Biochemist: The target is a bacterial protein with an IS200-like transposase domain: MPQSLAKVYLHIVFSTKNRVPVIPEEFRPKAQAYFIQVGASLGSFTEVIFMMPDHINWLCALPRTITIADLVKNIKISSSIKYKELIHHNFEWQKGYGAFSVSQSKLEIVKKYIQNQPEHHRKIDFQTEYRRFLEEYQTEYDEKYVWD

The starting design is a 94-residue minibinder: MKIEIIIYASEDSAIPDPDEEAIKLNAEIFLDGEVLIPPFAYFIPKSKKKNLKAAVLKLAEKIAEALADDYGDDAEYFLRDPDDGSLVRLEVAQ

A model of the two together, with the target as the first chain:
Amino acid sequence: MPQSLAKVYLHIVFSTKNRVPVIPEEFRPKAQAYFIQVGASLGSFTEVIFMMPDHINWLCALPRTITIADLVKNIKISSSIKYKELIHHNFEWQKGYGAFSVSQSKLEIVKKYIQNQPEHHRKIDFQTEYRRFLEEYQTEYDEKYVWD
Amino acid sequence: MKIEIIIYASEDSAIPDPDEEAIKLNAEIFLDGEVLIPPFAYFIPKSKKKNLKAAVLKLAEKIAEALADDYGDDAEYFLRDPDDGSLVRLEVAQ
Repeated sequence: MPQSLAKVYLHIVFSTKNRVPVIPEEFRPKAQAYFIQVGASLGSFTEVIFMMPDHINWLCALPRTITIADLVKNIKISSSIKYKELIHHNFEWQKGYGAFSVSQSKLEIVKKYIQNQPEHHRKIDFQTEYRRFLEEYQTEYDEKYVWD
Repeated sequence: MKIEIIIYASEDSAIPDPDEEAIKLNAEIFLDGEVLIPPFAYFIPKSKKKNLKAAVLKLAEKIAEALADDYGDDAEYFLRDPDDGSLVRLEVAQ
């Protein structure tokens, strides 16, 4: 059989609906473990994840077999249903997301950034951080819709 | 429009705290016979195996509620039994 090899790392970022801080610290380990397990079932191995009260940073491998859109849609559906049960019946994710490629050489830097999310967000909010990502990746966006 | 939800269990998997083992449910969603959402996993505690039919129906209702945000009264929502093809109409609160 032929062997097709790919290593595609993504830093995926999205918030709760309207950035409502509904993810309590006490549920973070359980919520993160569930998210990792669903990702694995879709073929996406998690390098690191951190859930802030109002958003998620997820560093993962994109499998060859699905699109970014399918990966994110499926994990949002499964986790949203679970988190309404586990956390709060009004839990919802935003509809959009950001997905940013990460080279192997930058992998450890991004891991450390994600692991330090609580300290980082004592200084800046999610919106400021996300705009910095969009600028760094030279991603055009409409301010009116970027948070939808 | 008709939205059909198909759910079937696969091999046991460990789930996160506090459950010891899990059942992996696979859900796929069709709109008018075409794939709308390809299969995705949802994990439930293994203790739910004795009541699997009820757990499947509960998941289907939650999926339909989530989809109703986009499709509302324009769609009818059904759970399709993967073995015999029978349909259960799902009621979605608006």

Where do they meet?

Structural biologist: On a mostly helical surface, spanning target K30 to L42 and K73 to L86. A binder strand, F40 to F43, lies against it, flanked by another strand carrying P16 and a helix carrying K62. All structures and binding changes here are computed predictions, not observations.

Biochemist: The first step is Y8R+A41P. Binder Y8 has no stable target contact, while the A41 backbone hydrogen-bonds to target S78. What happens to binding?

Structural biologist: It is predicted to strengthen, making this the current lead. R8 makes no lasting contact either. P41 keeps the hydrogen bond and packs against target S41 and L42, while binder F40 gains target I81. The proline ring may fill spare room, though neither change is tested alone.

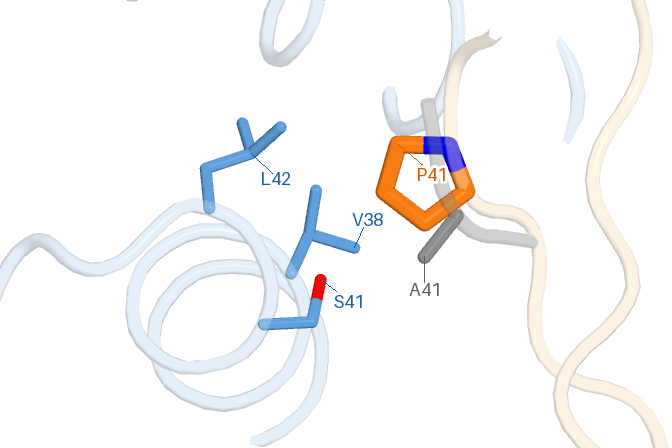
A41P beside target V38, S41 and L42, with the old side chain gray, the new one orange and target residues blue. These views use one predicted model apiece and draw its polar contacts as dashes; the text goes by what most predictions agree on, which may be fewer bonds.

Biochemist: Binder Y42 packs against target I81 and K82 and hydrogen-bonds to E85. Is the target bound less tightly after Y42L?

Structural biologist: Yes, far less tightly in the prediction, with no reliable placement of the binder. Leucine is hydrophobic but lacks the flat ring and polar tip, either of which may matter.

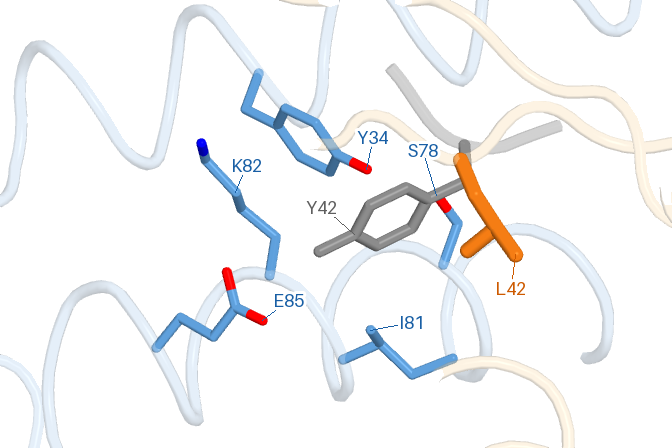
Y42L with target Y34, S78, I81, K82 and E85.

Biochemist: Y42K+A66W replaces that tyrosine along with binder A66, which grazes target K84. Does this variant hold on more tightly?

Structural biologist: Seemingly not; its modelled grip loosens greatly, and its position is uncertain. Losing the ring could be responsible, as could crowding by the tryptophan.

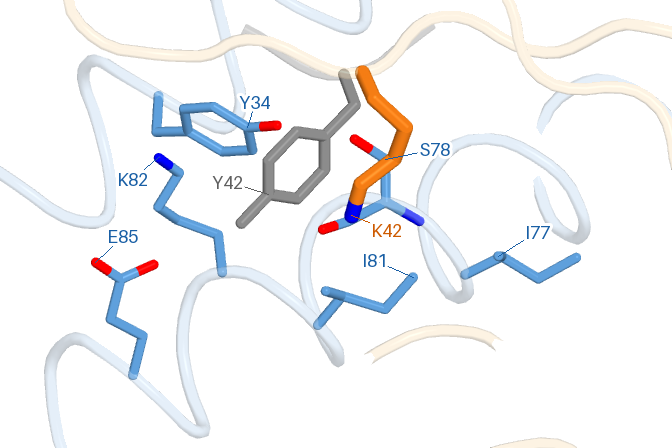
Y42K, laid onto the earlier design's pose, with target Y34, I77, S78, I81, K82 and E85.

Biochemist: Binder K24 brushes target S41, and F40 rests on target N74, I77, S78 and I81. What does K24E+F40K do?

Structural biologist: Predicted binding becomes much weaker, and no trustworthy arrangement emerges. A charge against those isoleucines is plausibly costly, but K24E may contribute.

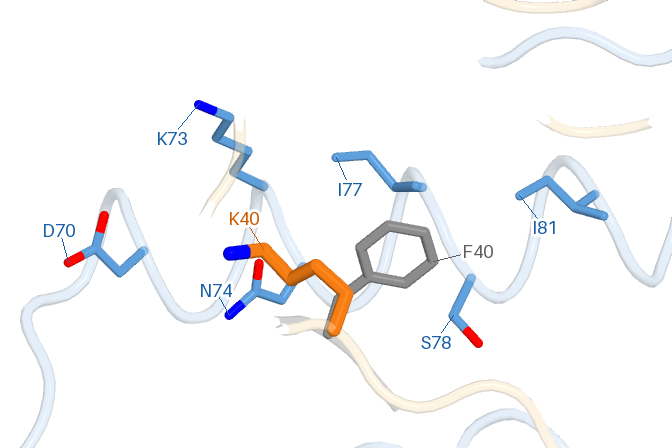
F40K, laid onto the earlier design's pose, with target D70, K73, N74, I77, S78 and I81.

Biochemist: Binder P39, in a loop, only skims target N74. Does P39N loosen the hold?

Structural biologist: No, the target is predicted to be bound far more tightly, and this becomes the current lead. N39 hydrogen-bonds to the backbone of target S41, while its own backbone bonds to target N74. Proline has neither a polar side chain nor a backbone NH, which probably explains the gain.

The surroundings shift too. Binder Y42 gains target Y34, binder A66 meets target I77, and binder D70 forms a salt bridge with target K73. Binder I37 leaves target I77, and F40 leaves target N74 and I81.

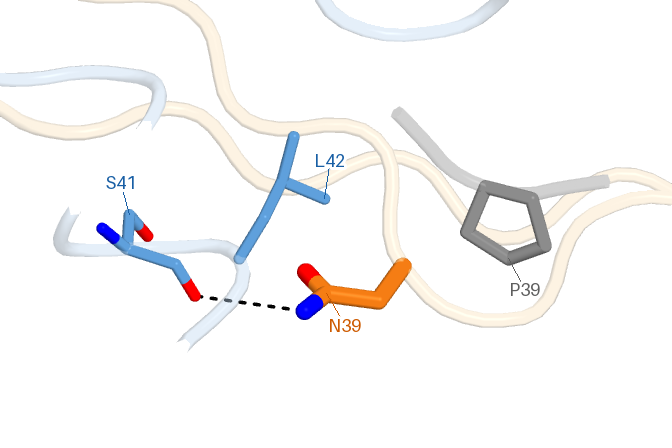
P39N with target S41 and L42.

Biochemist: Binder K62 leans on target I81 from the helix. Does K62E grip more tightly?

Structural biologist: Seemingly not; the computed grip stays similar, and the lead keeps K62. Glutamate also packs on target I81, suggesting that the contact uses the side chain's carbon stem, whatever its charge.

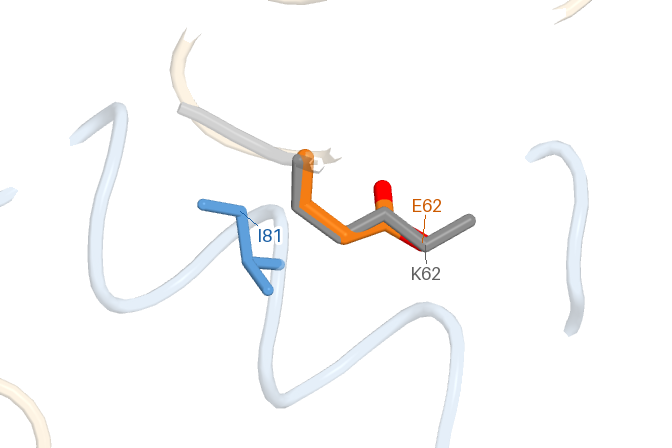
K62E with target I81.

Biochemist: Binder F40 now sits on target I77 and S78. What follows from F40E?

Structural biologist: Much weaker predicted binding. E40 packs on target N74 and I77 and hydrogen-bonds to the S78 backbone. However, binder Y42 trades target Y34 and K82 for S78, and binder F43 loses its backbone bond to K82. The phenyl ring apparently helps seat its neighbors as well.

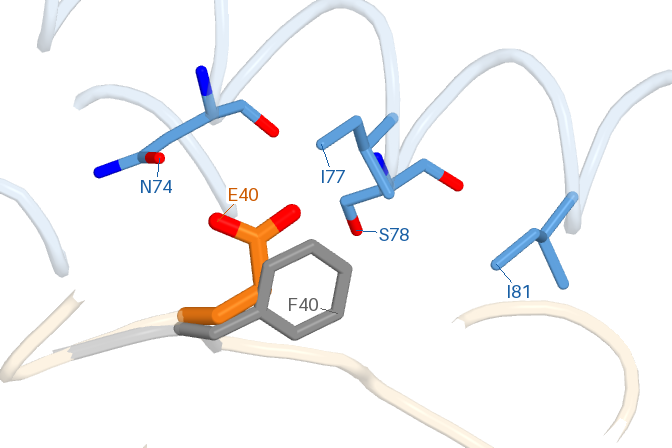
F40E with target N74, I77, S78 and I81.

Biochemist: Take I15Q+K24A+Y42H. Binder I15 packs on target Q37 and bonds to it through the backbone, K24 hydrogen-bonds to target S41, and Y42 lies against target Y34, I81 and K82. Is binding less tight?

Structural biologist: No, about equally tight in the model, so the lead stays. Q15 hardly reaches target Q37, A24 has no stable contact, and binder F43 loses its bond to target K82. H42, though, hydrogen-bonds to target Y34 and S78 and packs on S78, I81 and K82. A compact polar ring seems able to replace tyrosine, although gains and losses may be cancelling.

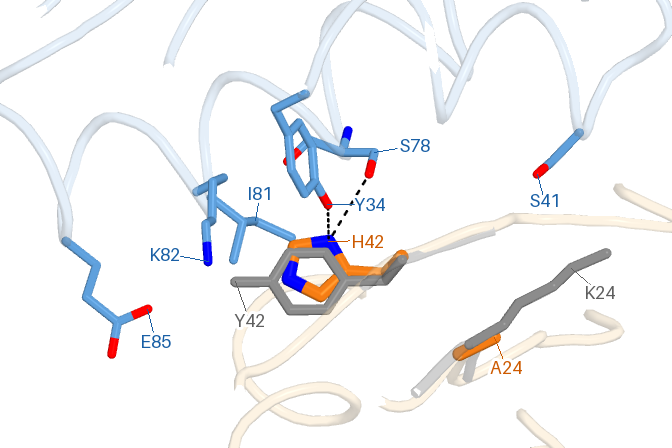
Y42H and K24A with target Y34, S41, S78, I81, K82 and E85.

Biochemist: Y42P+I63L+Y77F alters the same tyrosine, plus binder I63, which grazes target I81, and binder Y77, which makes no lasting contact. Does it hold tighter?

Structural biologist: Seemingly not; the predicted hold is far looser, with no dependable pose. Proline removes the aromatic ring and could distort the strand here, but the other changes cannot be excluded.

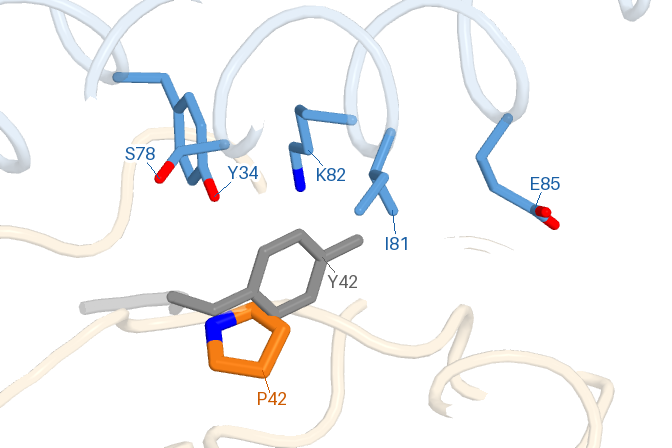
Y42P with target Y34, S78, I81, K82 and E85.

Biochemist: Given that light touch on target I81, what consequence does I63T have?

Structural biologist: Computed binding weakens sharply, and the binder cannot be placed with confidence. The target contacts do not explain this. Perhaps I63 supports the binder's own hydrophobic core.

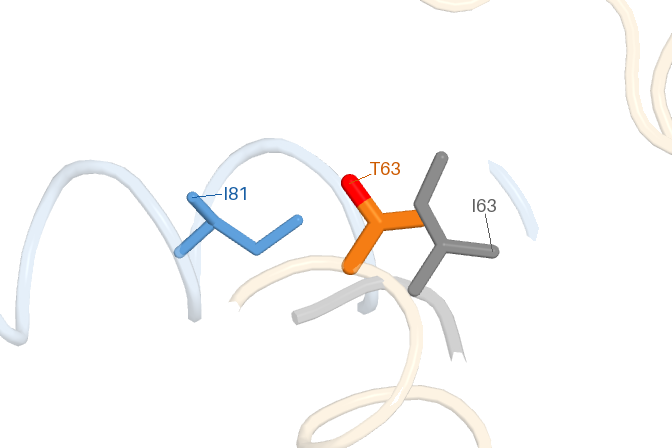
I63T with target I81.

Biochemist: Y42W puts a larger ring against target Y34, I81 and K82. Is the target held less tightly?

Structural biologist: Yes, far less, the model predicts, and it finds no convincing pose. Aromatic character alone seems insufficient; tryptophan may be too bulky.

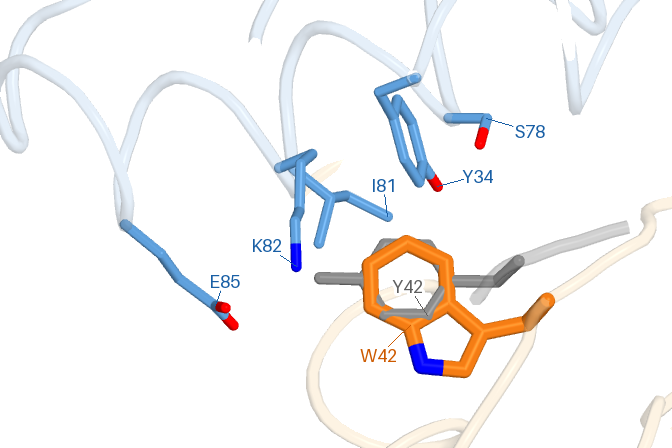
Y42W with target Y34, S78, I81, K82 and E85.

Biochemist: Binder K48 has no steady partner on the target, and K62 rests on target I81. Does K48G+K62E tighten the grip?

Structural biologist: Seemingly not; the predicted grip is similar, and neither change is kept. G48 makes no stable contact and E62 again meets target I81, so neither lysine's charge appears essential.

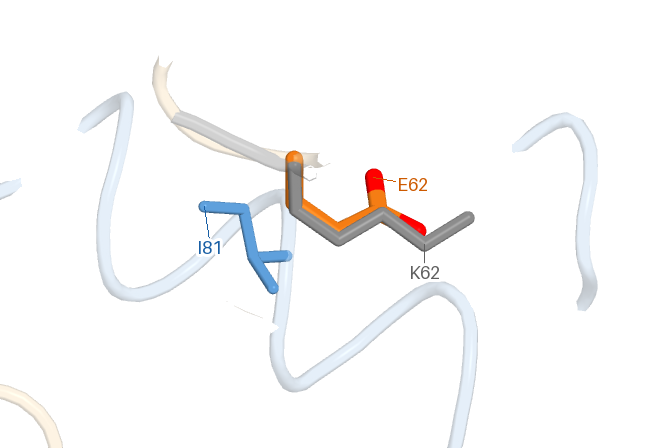
K62E with target I81.

Biochemist: Binder F40 and A66 both pack on target I77, and F40 also on S78. How does F40Q+A66S affect binding?

Structural biologist: It becomes much weaker in the prediction. Q40 hydrogen-bonds to target N74 and still touches I77, which S66 only brushes. As with F40E, binder Y42 picks up target S78 and binder F43 loses its bond to K82. Polar groups probably cover this patch poorly, though the blame cannot be divided.

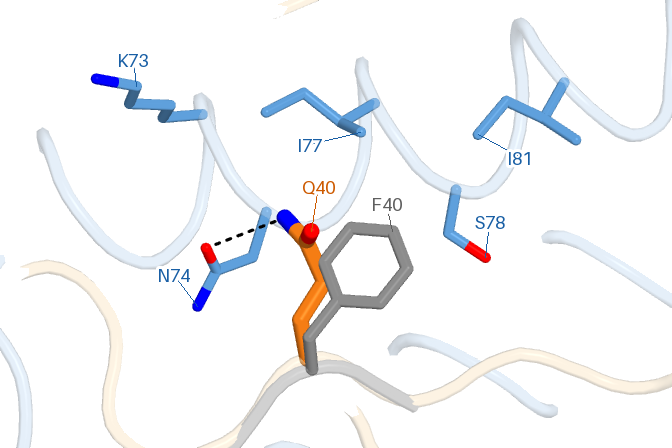
F40Q with target K73, N74, I77, S78 and I81.

Biochemist: Binder F43 packs on target Y34, Q37, V38 and S41, with backbone hydrogen bonds to Y34 and K82. Does F43E bind less tightly?

Structural biologist: Yes, predicted binding drops steeply, leaving no reliable pose. Glutamate could in principle make the same backbone bonds, so the likely trouble is a charge where the ring was packed.

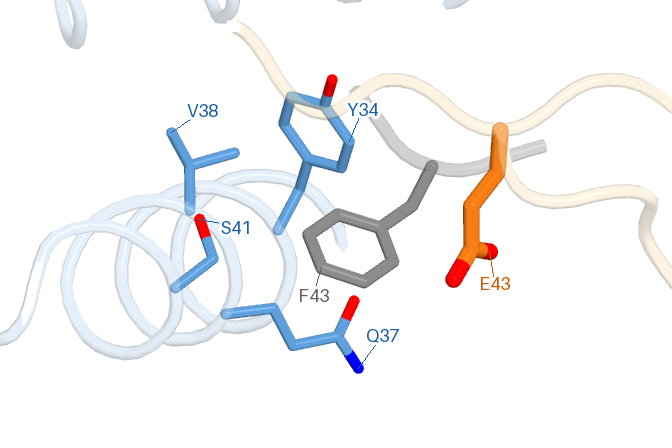
F43E with target Y34, Q37, V38 and S41.

Biochemist: F40Y adds a hydroxyl to the ring lying on target I77 and S78. Is the hold tighter?

Structural biologist: Seemingly not; it is modelled as far looser, with an uncertain placement. The hydroxyl may lack room or a partner. Every replacement tried here is more polar than phenylalanine, consistent with a preference for a nonpolar side chain.

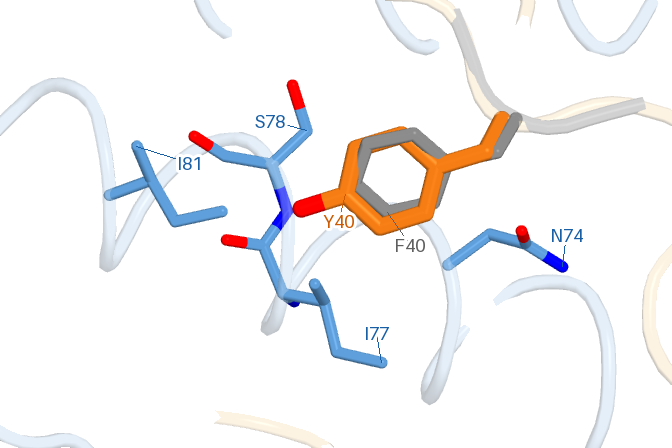
F40Y with target N74, I77, S78 and I81.

Biochemist: What does Y42M do, at the position contacting target Y34, I81 and K82?

Structural biologist: Binding is expected to become much weaker, and no clear pose appears. Flexible hydrophobic bulk seems no substitute for a modestly sized ring with a polar group, which tyrosine and histidine share.

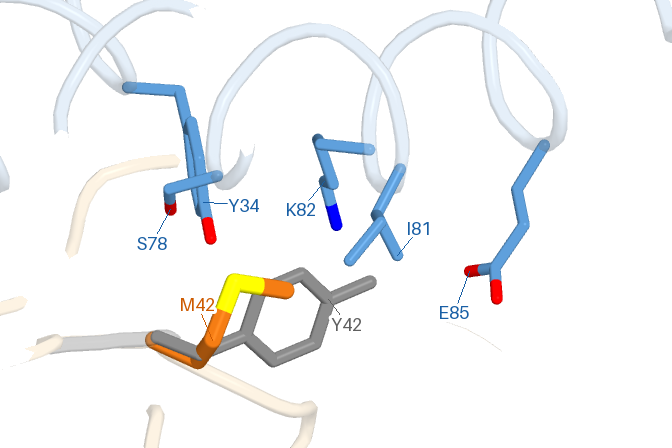
Y42M with target Y34, S78, I81, K82 and E85.

Biochemist: Consider P16I+D17Y+A22S. Binder P16 grazes target Q37, D17 grazes target K30 and Q37, and A22 has no stable contact. Is the target bound less tightly?

Structural biologist: No, more tightly by prediction, making this the current lead. I16 packs on target A33 and Q37, Y17 on target K30 and Y34, and S22 makes no lasting contact. Larger side chains probably turn glancing contacts into real packing, though no single change can be credited.

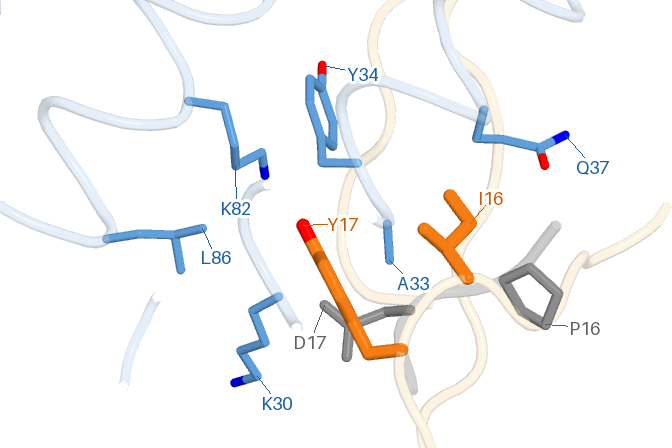
D17Y and P16I with target K30, A33, Y34, Q37, K82 and L86.

Biochemist: Which design is best overall?

Structural biologist: That one, carrying Y8R+P16I+D17Y+A22S+P39N+A41P. It is predicted to bind far better than the start, with a confidently modelled interface. Its sequence is: MKIEIIIRASEDSAIIYPDEESIKLNAEIFLDGEVLIPNFPYFIPKSKKKNLKAAVLKLAEKIAEALADDYGDDAEYFLRDPDDGSLVRLEVAQ

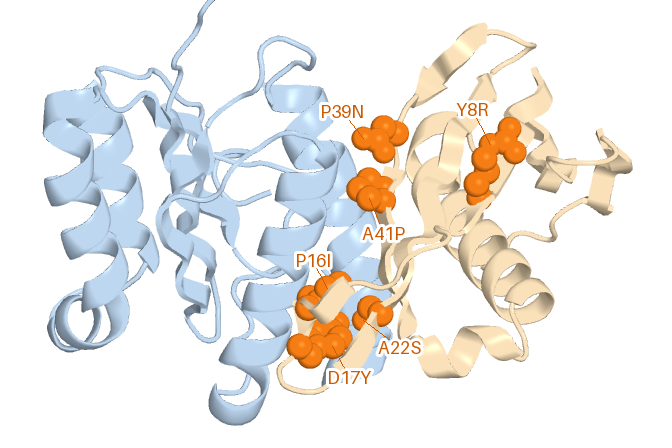
The final complex, with the target pale blue, the binder pale orange and side chains that differ from the start as orange spheres.

Biochemist: So what does this target want from a binder?

Structural biologist: The predictions favor an interface built on binder positions 39 to 43. Asparagine at 39 bonds to the target S41 backbone, and phenylalanine at 40 covers target I77. Proline suits 41, against target V38, S41 and L42. Position 42 favors a modest polar ring, here tyrosine, packing on target Y34, I81 and K82 and bonding to E85. Phenylalanine at 43 lies on target Y34, Q37 and V38.

Around them, the favored design extends its packing with I16 and Y17, while binder K58 and D70 form salt bridges with target E85 and K73, respectively. Binder position 62 accepts either charge. The predictions argue against polar or charged replacements at 40, even tyrosine, against nonaromatic residues or tryptophan at 42, against glutamate at 43 and against threonine at 63.